# Nanobody substitutions against a Bacteroidota RNA-binding protein

The target is an RNA-binding protein from Bacteroidota, possibly a single domain of it.

Target sequence: MFSGNKEKKMSAAIKEWLNENNLDSKIEETRLMSEWENIVGSLINEHTVSKRIDKGVLYIKLDSASLRHELSYARDKLKNNLNKTVGKEVIINIVFT

Starting nanobody, numbered sequentially along the chain: EVQLVESGGGQVETGGSLRLSCQASGSVSSIVTMAWFRQRPGKEREFVATINLLIDLTTYGSSVKGRFTISRDNAKSTVYLQMNSLKPEDTAVYYCYAEWPGGESWGQGTQVTVSS

Backbone model:
Amino acid sequence: MFSGNKEKKMSAAIKEWLNENNLDSKIEETRLMSEWENIVGSLINEHTVSKRIDKGVLYIKLDSASLRHELSYARDKLKNNLNKTVGKEVIINIVFT
Amino acid sequence: EVQLVESGGGQVETGGSLRLSCQASGSVSSIVTMAWFRQRPGKEREFVATINLLIDLTTYGSSVKGRFTISRDNAKSTVYLQMNSLKPEDTAVYYCYAEWPGGESWGQGTQVTVSS
Repeated sequence: MFSGNKEKKMSAAIKEWLNENNLDSKIEETRLMSEWENIVGSLINEHTVSKRIDKGVLYIKLDSASLRHELSYARDKLKNNLNKTVGKEVIINIVFT
Repeated sequence: EVQLVESGGGQVETGGSLRLSCQASGSVSSIVTMAWFRQRPGKEREFVATINLLIDLTTYGSSVKGRFTISRDNAKSTVYLQMNSLKPEDTAVYYCYAEWPGGESWGQGTQVTVSS
């Protein structure tokens, strides 16, 4: 009784499909964005309205102008910490809006 | 688990200064954020200051900005709150707070009393 062989073949096919459709990049972007709260903490995350990545730029919308200003001075540390959680350079810049 | 121990509270005259300390123990390498909150008599617990230990960002409540400074000593797993130009309305129990992925911890609180 071996269902494991079919599961392994389906997993490999899923991985190949993801690569062919460039979905590995989208998965990495989603993983990076899910780490936002782990890097900034809940107090800052509560002011985060939305997150998105486009062409290697992470766009963070905040509901506090003063926090937007202060985070801009930590942009490089944020970028480095976020990329580190994924293990590669997923983003090259962060824009606070 | 992270345990927090506050110290440095006490009584001081208006215009004076105090420095609070909060020492963390346990799983301290996982801590992302440390903060100070306070509860003034008859009021809800309110935010005072925070420091993000990964990016070194500090943020302050509007009523304390310019007078209070949060800082840290990573070697001692300790954060401080330097409170200058103290006013009677700063009288409160001050609580240390720590946060990590999946959890948070509060200290027992330390009383600060600012007399006229």

All structures and binding changes here are computed predictions, with none measured by experiment.

## 1. T33N

Binder T33, in CDR1, only grazes target V40, G41 and L43. How does T33N compare with the starting design, the first running best?

Result: The substitution is predicted to be deleterious. N33 hydrogen-bonds to the backbone of target V40, and binder E99 is no longer near the like-charged target E37. Both changes look favorable, so the contacts do not explain the loss.

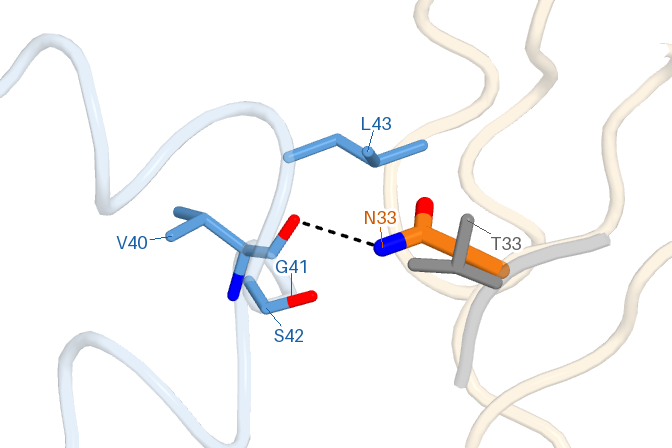
T33N beside target V40, G41, S42 and L43, with the old side chain gray, the new one orange and target residues blue. Only one of the repeated predictions is pictured each time, with dashes for its possible hydrogen bonds; the discussion ignores those that don't recur across predictions.

## 2. T58D

In CDR2, binder T58 lies in faint contact with target E70. What does T58D do?

Result: Predicted binding is weaker. D58 makes no consistent contact with the target. Its negative charge may be unwelcome near E70.

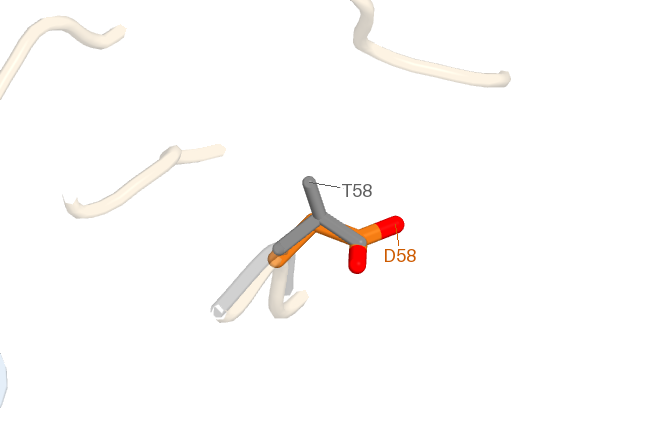
T58D, with no target residue close enough to draw.

## 3. I55Q

Binder I55, in CDR2, packs against target A74, K77 and L78, all helical residues. What follows from I55Q?

Result: Predicted affinity decreases sharply, and the mutant cannot be placed reliably on the target. A polar amide is probably a poor partner for alanine, leucine and the hydrocarbon stem of lysine.

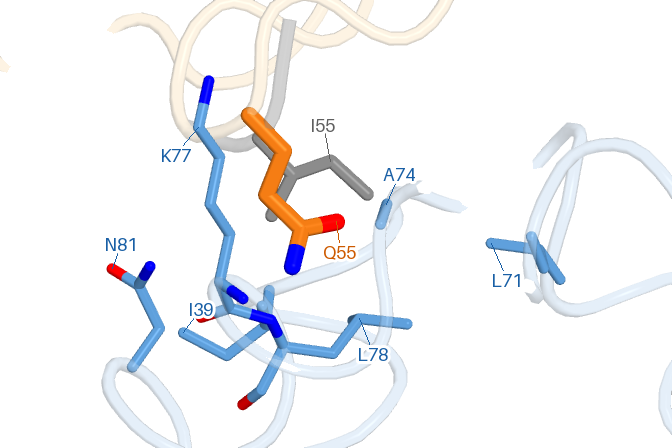
I55Q overlaid on the running best's pose, near target A74, K77 and L78.

## 4. N52R

Binder N52, in CDR2, hydrogen-bonds to the backbone of target I39 and V40. How does the longer, positive side chain of N52R fare?

Result: This is a large predicted loss, with no dependable binding pose. Arginine can donate hydrogen bonds, but it is probably too long to make them from where the compact asparagine sits.

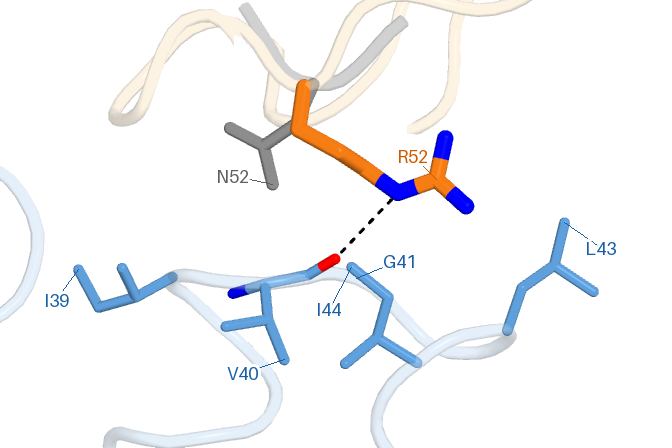
N52R beside target I39, V40 and G41.

## 5. D56T, T59Y and E99R

In CDR2, binder D56 forms a salt bridge with target K77, and T59 brushes target L67. Binder E99, in CDR3, sits near target E37, packs against G41 and S42, and hydrogen-bonds to the side chain and backbone of S42. What happens with D56T, T59Y and E99R together?

Result: The mutant is predicted to be strongly deleterious, and its pose is uncertain. Disrupting the salt bridge and the S42 hydrogen bonds could both matter, but no single substitution can be blamed.

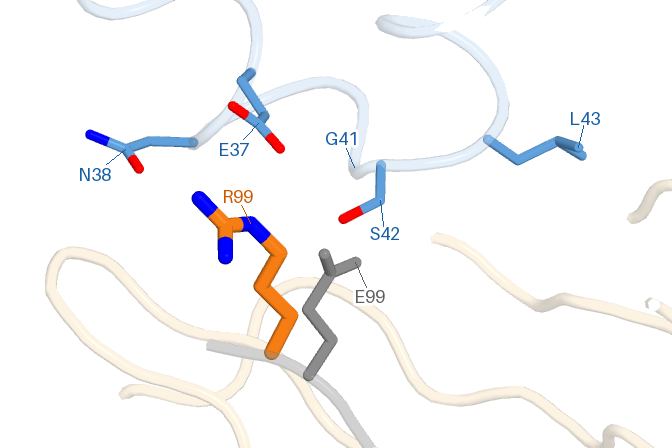
E99R near target E37, G41 and S42.

## 6. T33V, N52T and L57F

Binder T33 grazes target V40, G41 and L43, while N52 bonds to the target's I39 and V40 backbone. Binder L57, in CDR2, rests against target E70 and L71. What is the combined effect of T33V, N52T and L57F?

Result: Predicted binding is much weaker. V33 makes only faint contacts, and T52 packs against target V40 without the backbone hydrogen bonds. F57 reaches target I44 and L67 as well as E70 and L71. The wider packing may not repay the lost bonds, though the three effects cannot be separated.

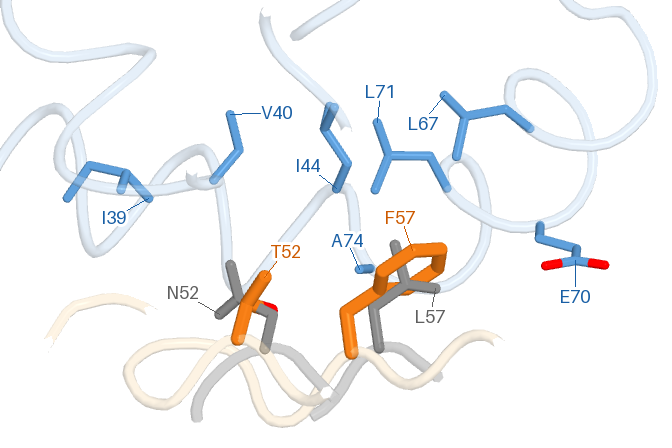
L57F and N52T among target I39, V40, I44, L67, E70 and L71.

## 7. L57D

Binder L57 packs against target E70 and L71. How does L57D alone change predicted binding?

Result: It is predicted to be very harmful, leaving no trustworthy pose. Aspartate probably gives up hydrophobic packing on target L71 while bringing a negative charge up to E70.

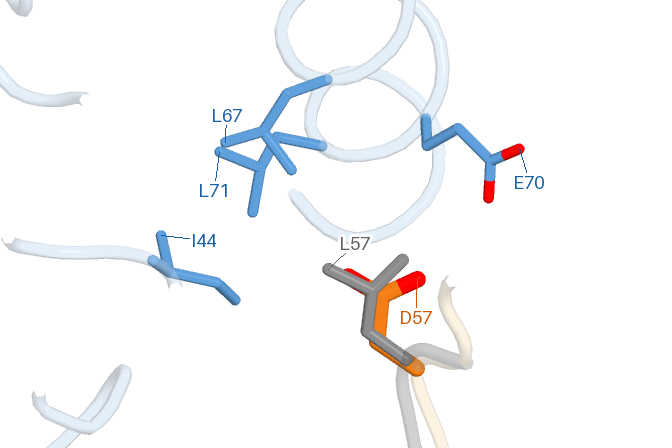
L57D overlaid on the running best's pose, near target I44, L67, E70 and L71.

## 8. V32H, I55Q and E99G

Binder V32, in CDR1, lightly touches target N38, I39 and G41. Binder I55 packs on target A74, K77 and L78, and E99 hydrogen-bonds to target S42. What do V32H, I55Q and E99G do together?

Result: Predicted affinity falls steeply, and no reliable pose emerges. I55Q has this effect alone, so the mutant says little about V32H or E99G.

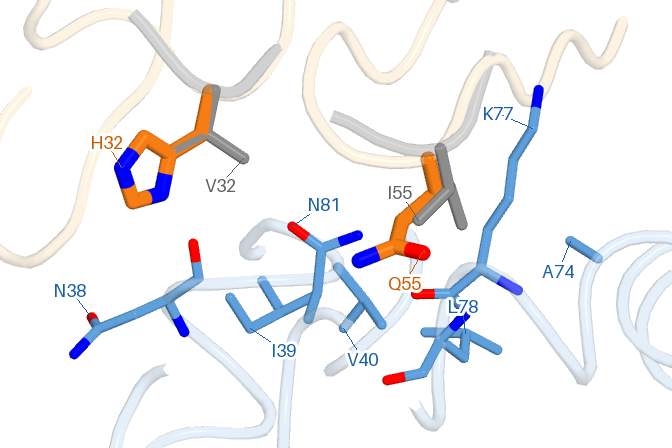
I55Q and V32H overlaid on the running best's pose, near target N38, I39, A74, K77 and L78.

## 9. N52T, I55G and T59Y

Binder N52 bonds to the backbone of target I39 and V40, I55 packs on target A74, K77 and L78, and T59 brushes target L67. How does the combination of N52T, I55G and T59Y fare?

Result: It is a predicted loss. T52 trades the hydrogen bonds for packing on target V40, and G55 only skims K77. Y59 packs against target H47 and L67 and hydrogen-bonds to S64. Elsewhere, packing appears at target G41, L43 and N81 and lapses at E70 and N38. The new contacts plausibly fall short of replacing those of N52 and I55.

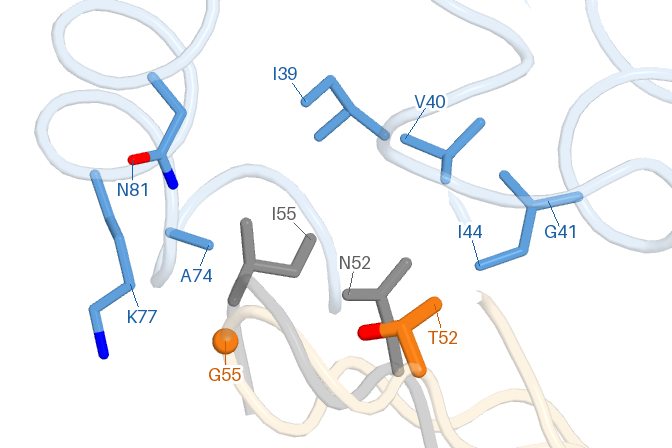
N52T and I55G near target I39, V40, A74 and K77.

## 10. L57I

Binder L57 lies against target E70 and L71. What does its isomer do in L57I?

Result: The substitution is predicted to be beneficial, and this mutant becomes the running best. I57 keeps both contacts and adds target A74. Isoleucine is still hydrophobic but branches nearer the backbone, which may fit this helix face more closely.

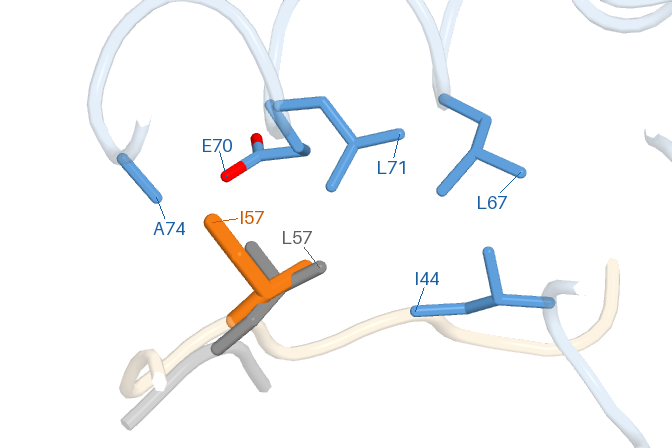
L57I beside target E70, L71 and A74.

## 11. T59D

Binder T59 has only a glancing contact with target L67. What does T59D do on top of L57I?

Result: Predicted affinity increases, so the running best now carries L57I and T59D. D59 packs against target L67. Binder I57 gains packing on target I44, binder Y97 gains it on L43, and binder E99 is no longer close to target E37. Aspartate is no obvious partner for leucine, so the benefit may come from a resettling of the whole interface.

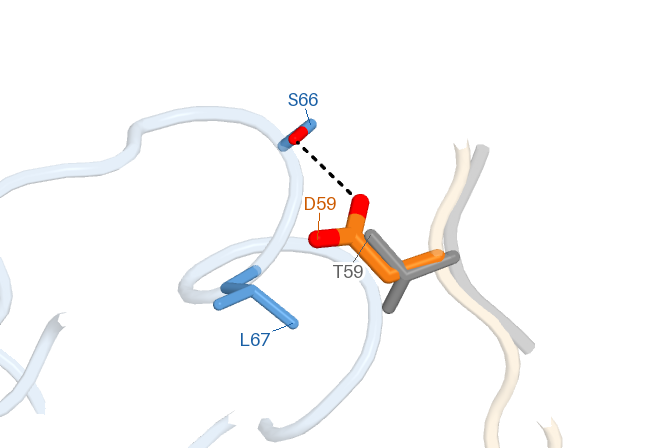
T59D beside target S66 and L67.

## 12. T33F, I55V and P101R

Binder T33 grazes target V40, G41 and L43, and I55 now packs on target K77 and L78. Binder P101, in CDR3, rests on target N38. What comes of T33F, I55V and P101R?

Result: Predicted binding is far weaker, and the pose is unresolved. Crowding by F33, reduced packing by V55 or a looser CDR3 without proline could each contribute.

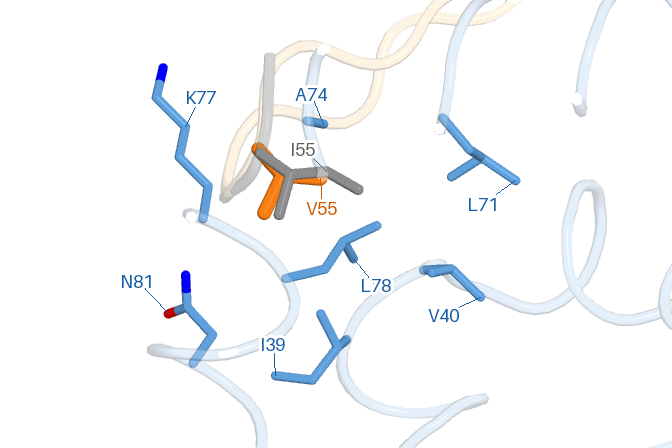
I55V near target A74, K77 and L78.

## 13. L54P

Binder L54, in CDR2, packs against target I39. What is the effect of L54P?

Result: It is predicted to be harmful. P54 only skims target I39, K77 and N81. Binder D56 loses its salt bridge with target K77, and binder E99 is again near target E37. Proline restricts the backbone and may reshape the loop at a cost in this sequence context.

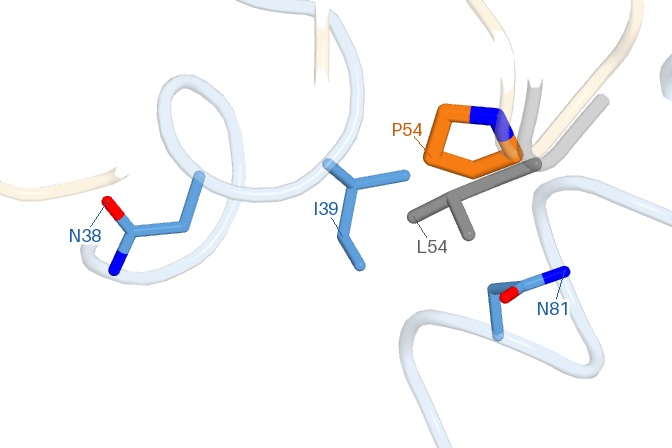
L54P near target N38, I39 and N81.

## 14. A35F, T50Y and D56T

Binder A35 in CDR1 and T50 in CDR2 both lightly touch target L43, while D56 pairs with target K77. How do A35F, T50Y and D56T perform together?

Result: The mutant is a large predicted loss. F35 packs on target L43, and Y50 packs on L43 and I44 and bonds to the V40 backbone. T56 holds target K77 by a hydrogen bond in place of the salt bridge. Binder F37 and Y97 both lose their packing on L43, so the two added rings may displace existing partners, although D56T could share the blame.

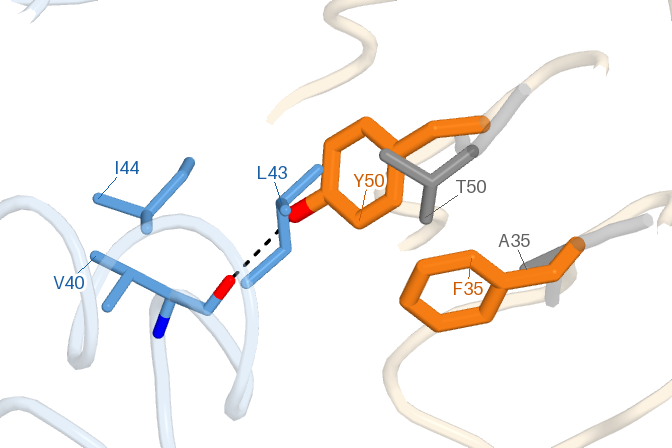
T50Y and A35F beside target V40, L43 and I44.

## 15. T33N

Binder T33 still just grazes target V40, G41 and L43. What does T33N do now that L57I and T59D are present?

Result: Predicted affinity decreases here too. N33 only brushes target L43 and makes no hydrogen bond to V40, while binder E99 gains packing on target G41. These small shifts offer no clear explanation.

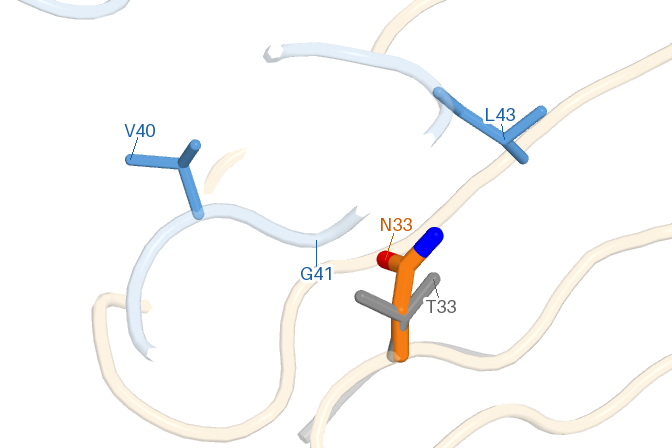
T33N near target V40, G41 and L43.

## 16. D59G

Binder D59 packs against target L67. What happens when D59G removes its side chain?

Result: The substitution is predicted to be highly deleterious. G59 has no lasting target contact, binder F37 and Y97 lose their packing on target L43, and binder E99 comes near target E37. A side chain at position 59 seems to help seat the wider interface.

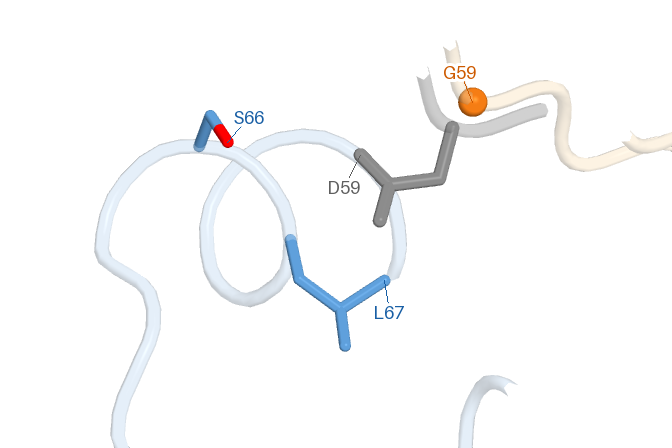
D59G near target S66 and L67.

## 17. I55D

Binder I55 packs against target K77, which is positively charged, and L78. How does I55D fare?

Result: Predicted binding weakens greatly, with no credible pose. Any attraction to the lysine apparently fails to make up for lost hydrophobic packing. As with I55Q, the site seems to disfavor a polar side chain.

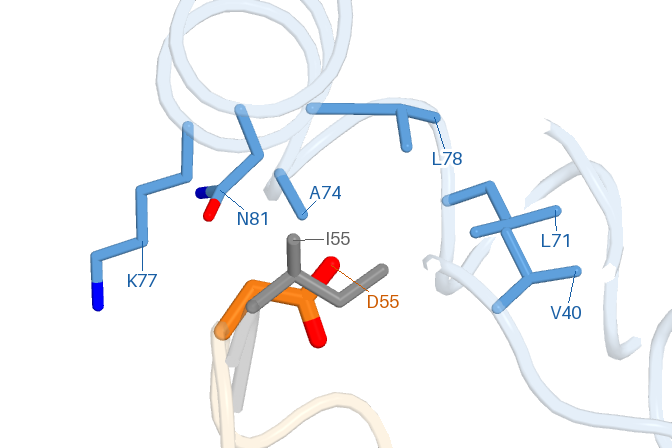
I55D overlaid on the running best's pose, near target A74, K77 and L78.

## 18. N52Y

Binder N52 hydrogen-bonds to the backbone of target I39 and V40. What does the aromatic ring of N52Y do here?

Result: It brings a large predicted loss, and the mutant has no well-defined placement. Like arginine, tyrosine is probably too large to reproduce asparagine's close bonds to the backbone.

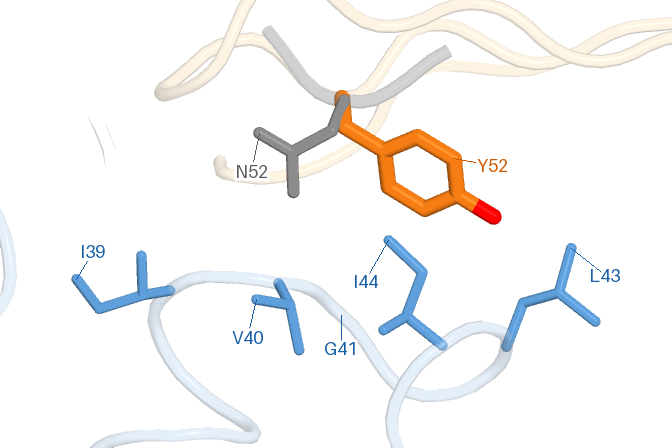
N52Y beside target I39, V40 and G41.

## 19. T33N, T50M and L54P

Binder T33 grazes target V40, G41 and L43, T50 lightly touches target L43, and L54 packs on target I39. What do T33N, T50M and L54P do together?

Result: The combination is a predicted gain and becomes the running best. N33 hydrogen-bonds to the backbone of target V40, M50 packs on L43 and I44, and P54 skims I39 and N81. Binder E99 gains packing on target G41 and a bond to the L43 backbone. Binder F47 loses its packing on L43, and D56 its salt bridge with target K77.

T33N and L54P are each predicted to be harmful alone in this background. Flexible, hydrophobic M50 may tip the balance, but it is never tested alone, and the three may depend on one another.

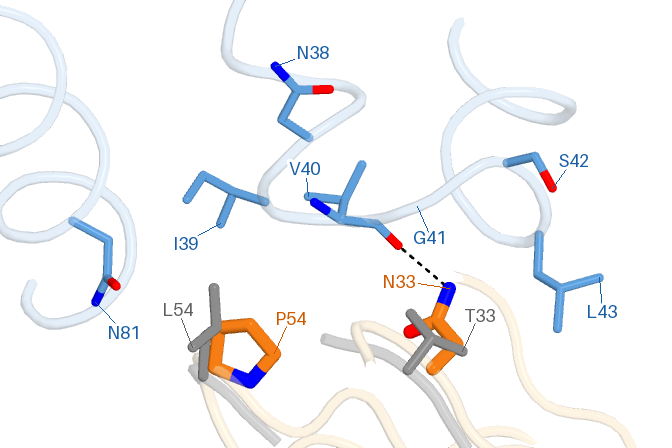
T33N and L54P near target I39, V40, G41, L43 and N81.

## What the predictions favor

The best design overall is mutant 19, carrying T33N, T50M, L54P, L57I and T59D. Its interface is modelled with confidence, and its predicted binding is much stronger than the starting design's.

Final sequence: EVQLVESGGGQVETGGSLRLSCQASGSVSSIVNMAWFRQRPGKEREFVAMINLPIDITDYGSSVKGRFTISRDNAKSTVYLQMNSLKPEDTAVYYCYAEWPGGESWGQGTQVTVSS

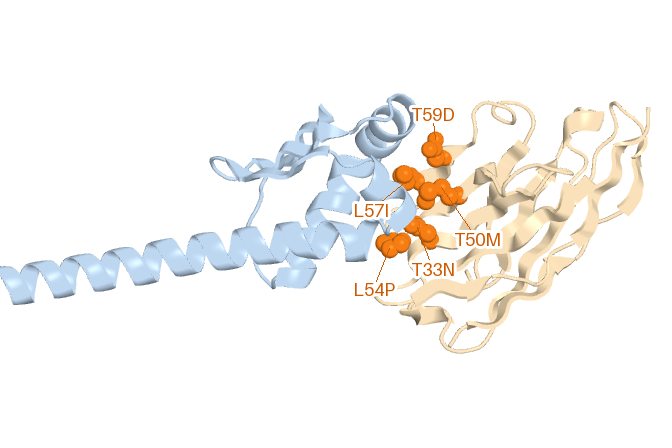
The final complex, with the target pale blue, the binder pale orange and side chains that differ from the start as orange spheres.

The predictions favor hydrophobic packing from CDR2: binder I55 against target A74, K77 and L78, and I57 against target E70 and L71. Binder M50 and Y97 cover target L43, with M50 also reaching I44.

Along target I39 to L43, they favor well-placed hydrogen-bonding groups. Binder N52 bonds to the I39 and V40 backbone, and E99 to S42 and the L43 backbone. N33 adds a bond to V40, but is favored only alongside T50M and L54P. At binder position 59, aspartate is preferred to threonine or glycine, and in the final design it packs on target L67 and hydrogen-bonds to S66.

The predictions argue against polar or charged residues at binder position 55, aspartate at 57 or 58, bulky residues at 52 and glycine at 59. They also suggest caution in adding several aromatic rings around target L43, where new contacts can come at the expense of existing ones.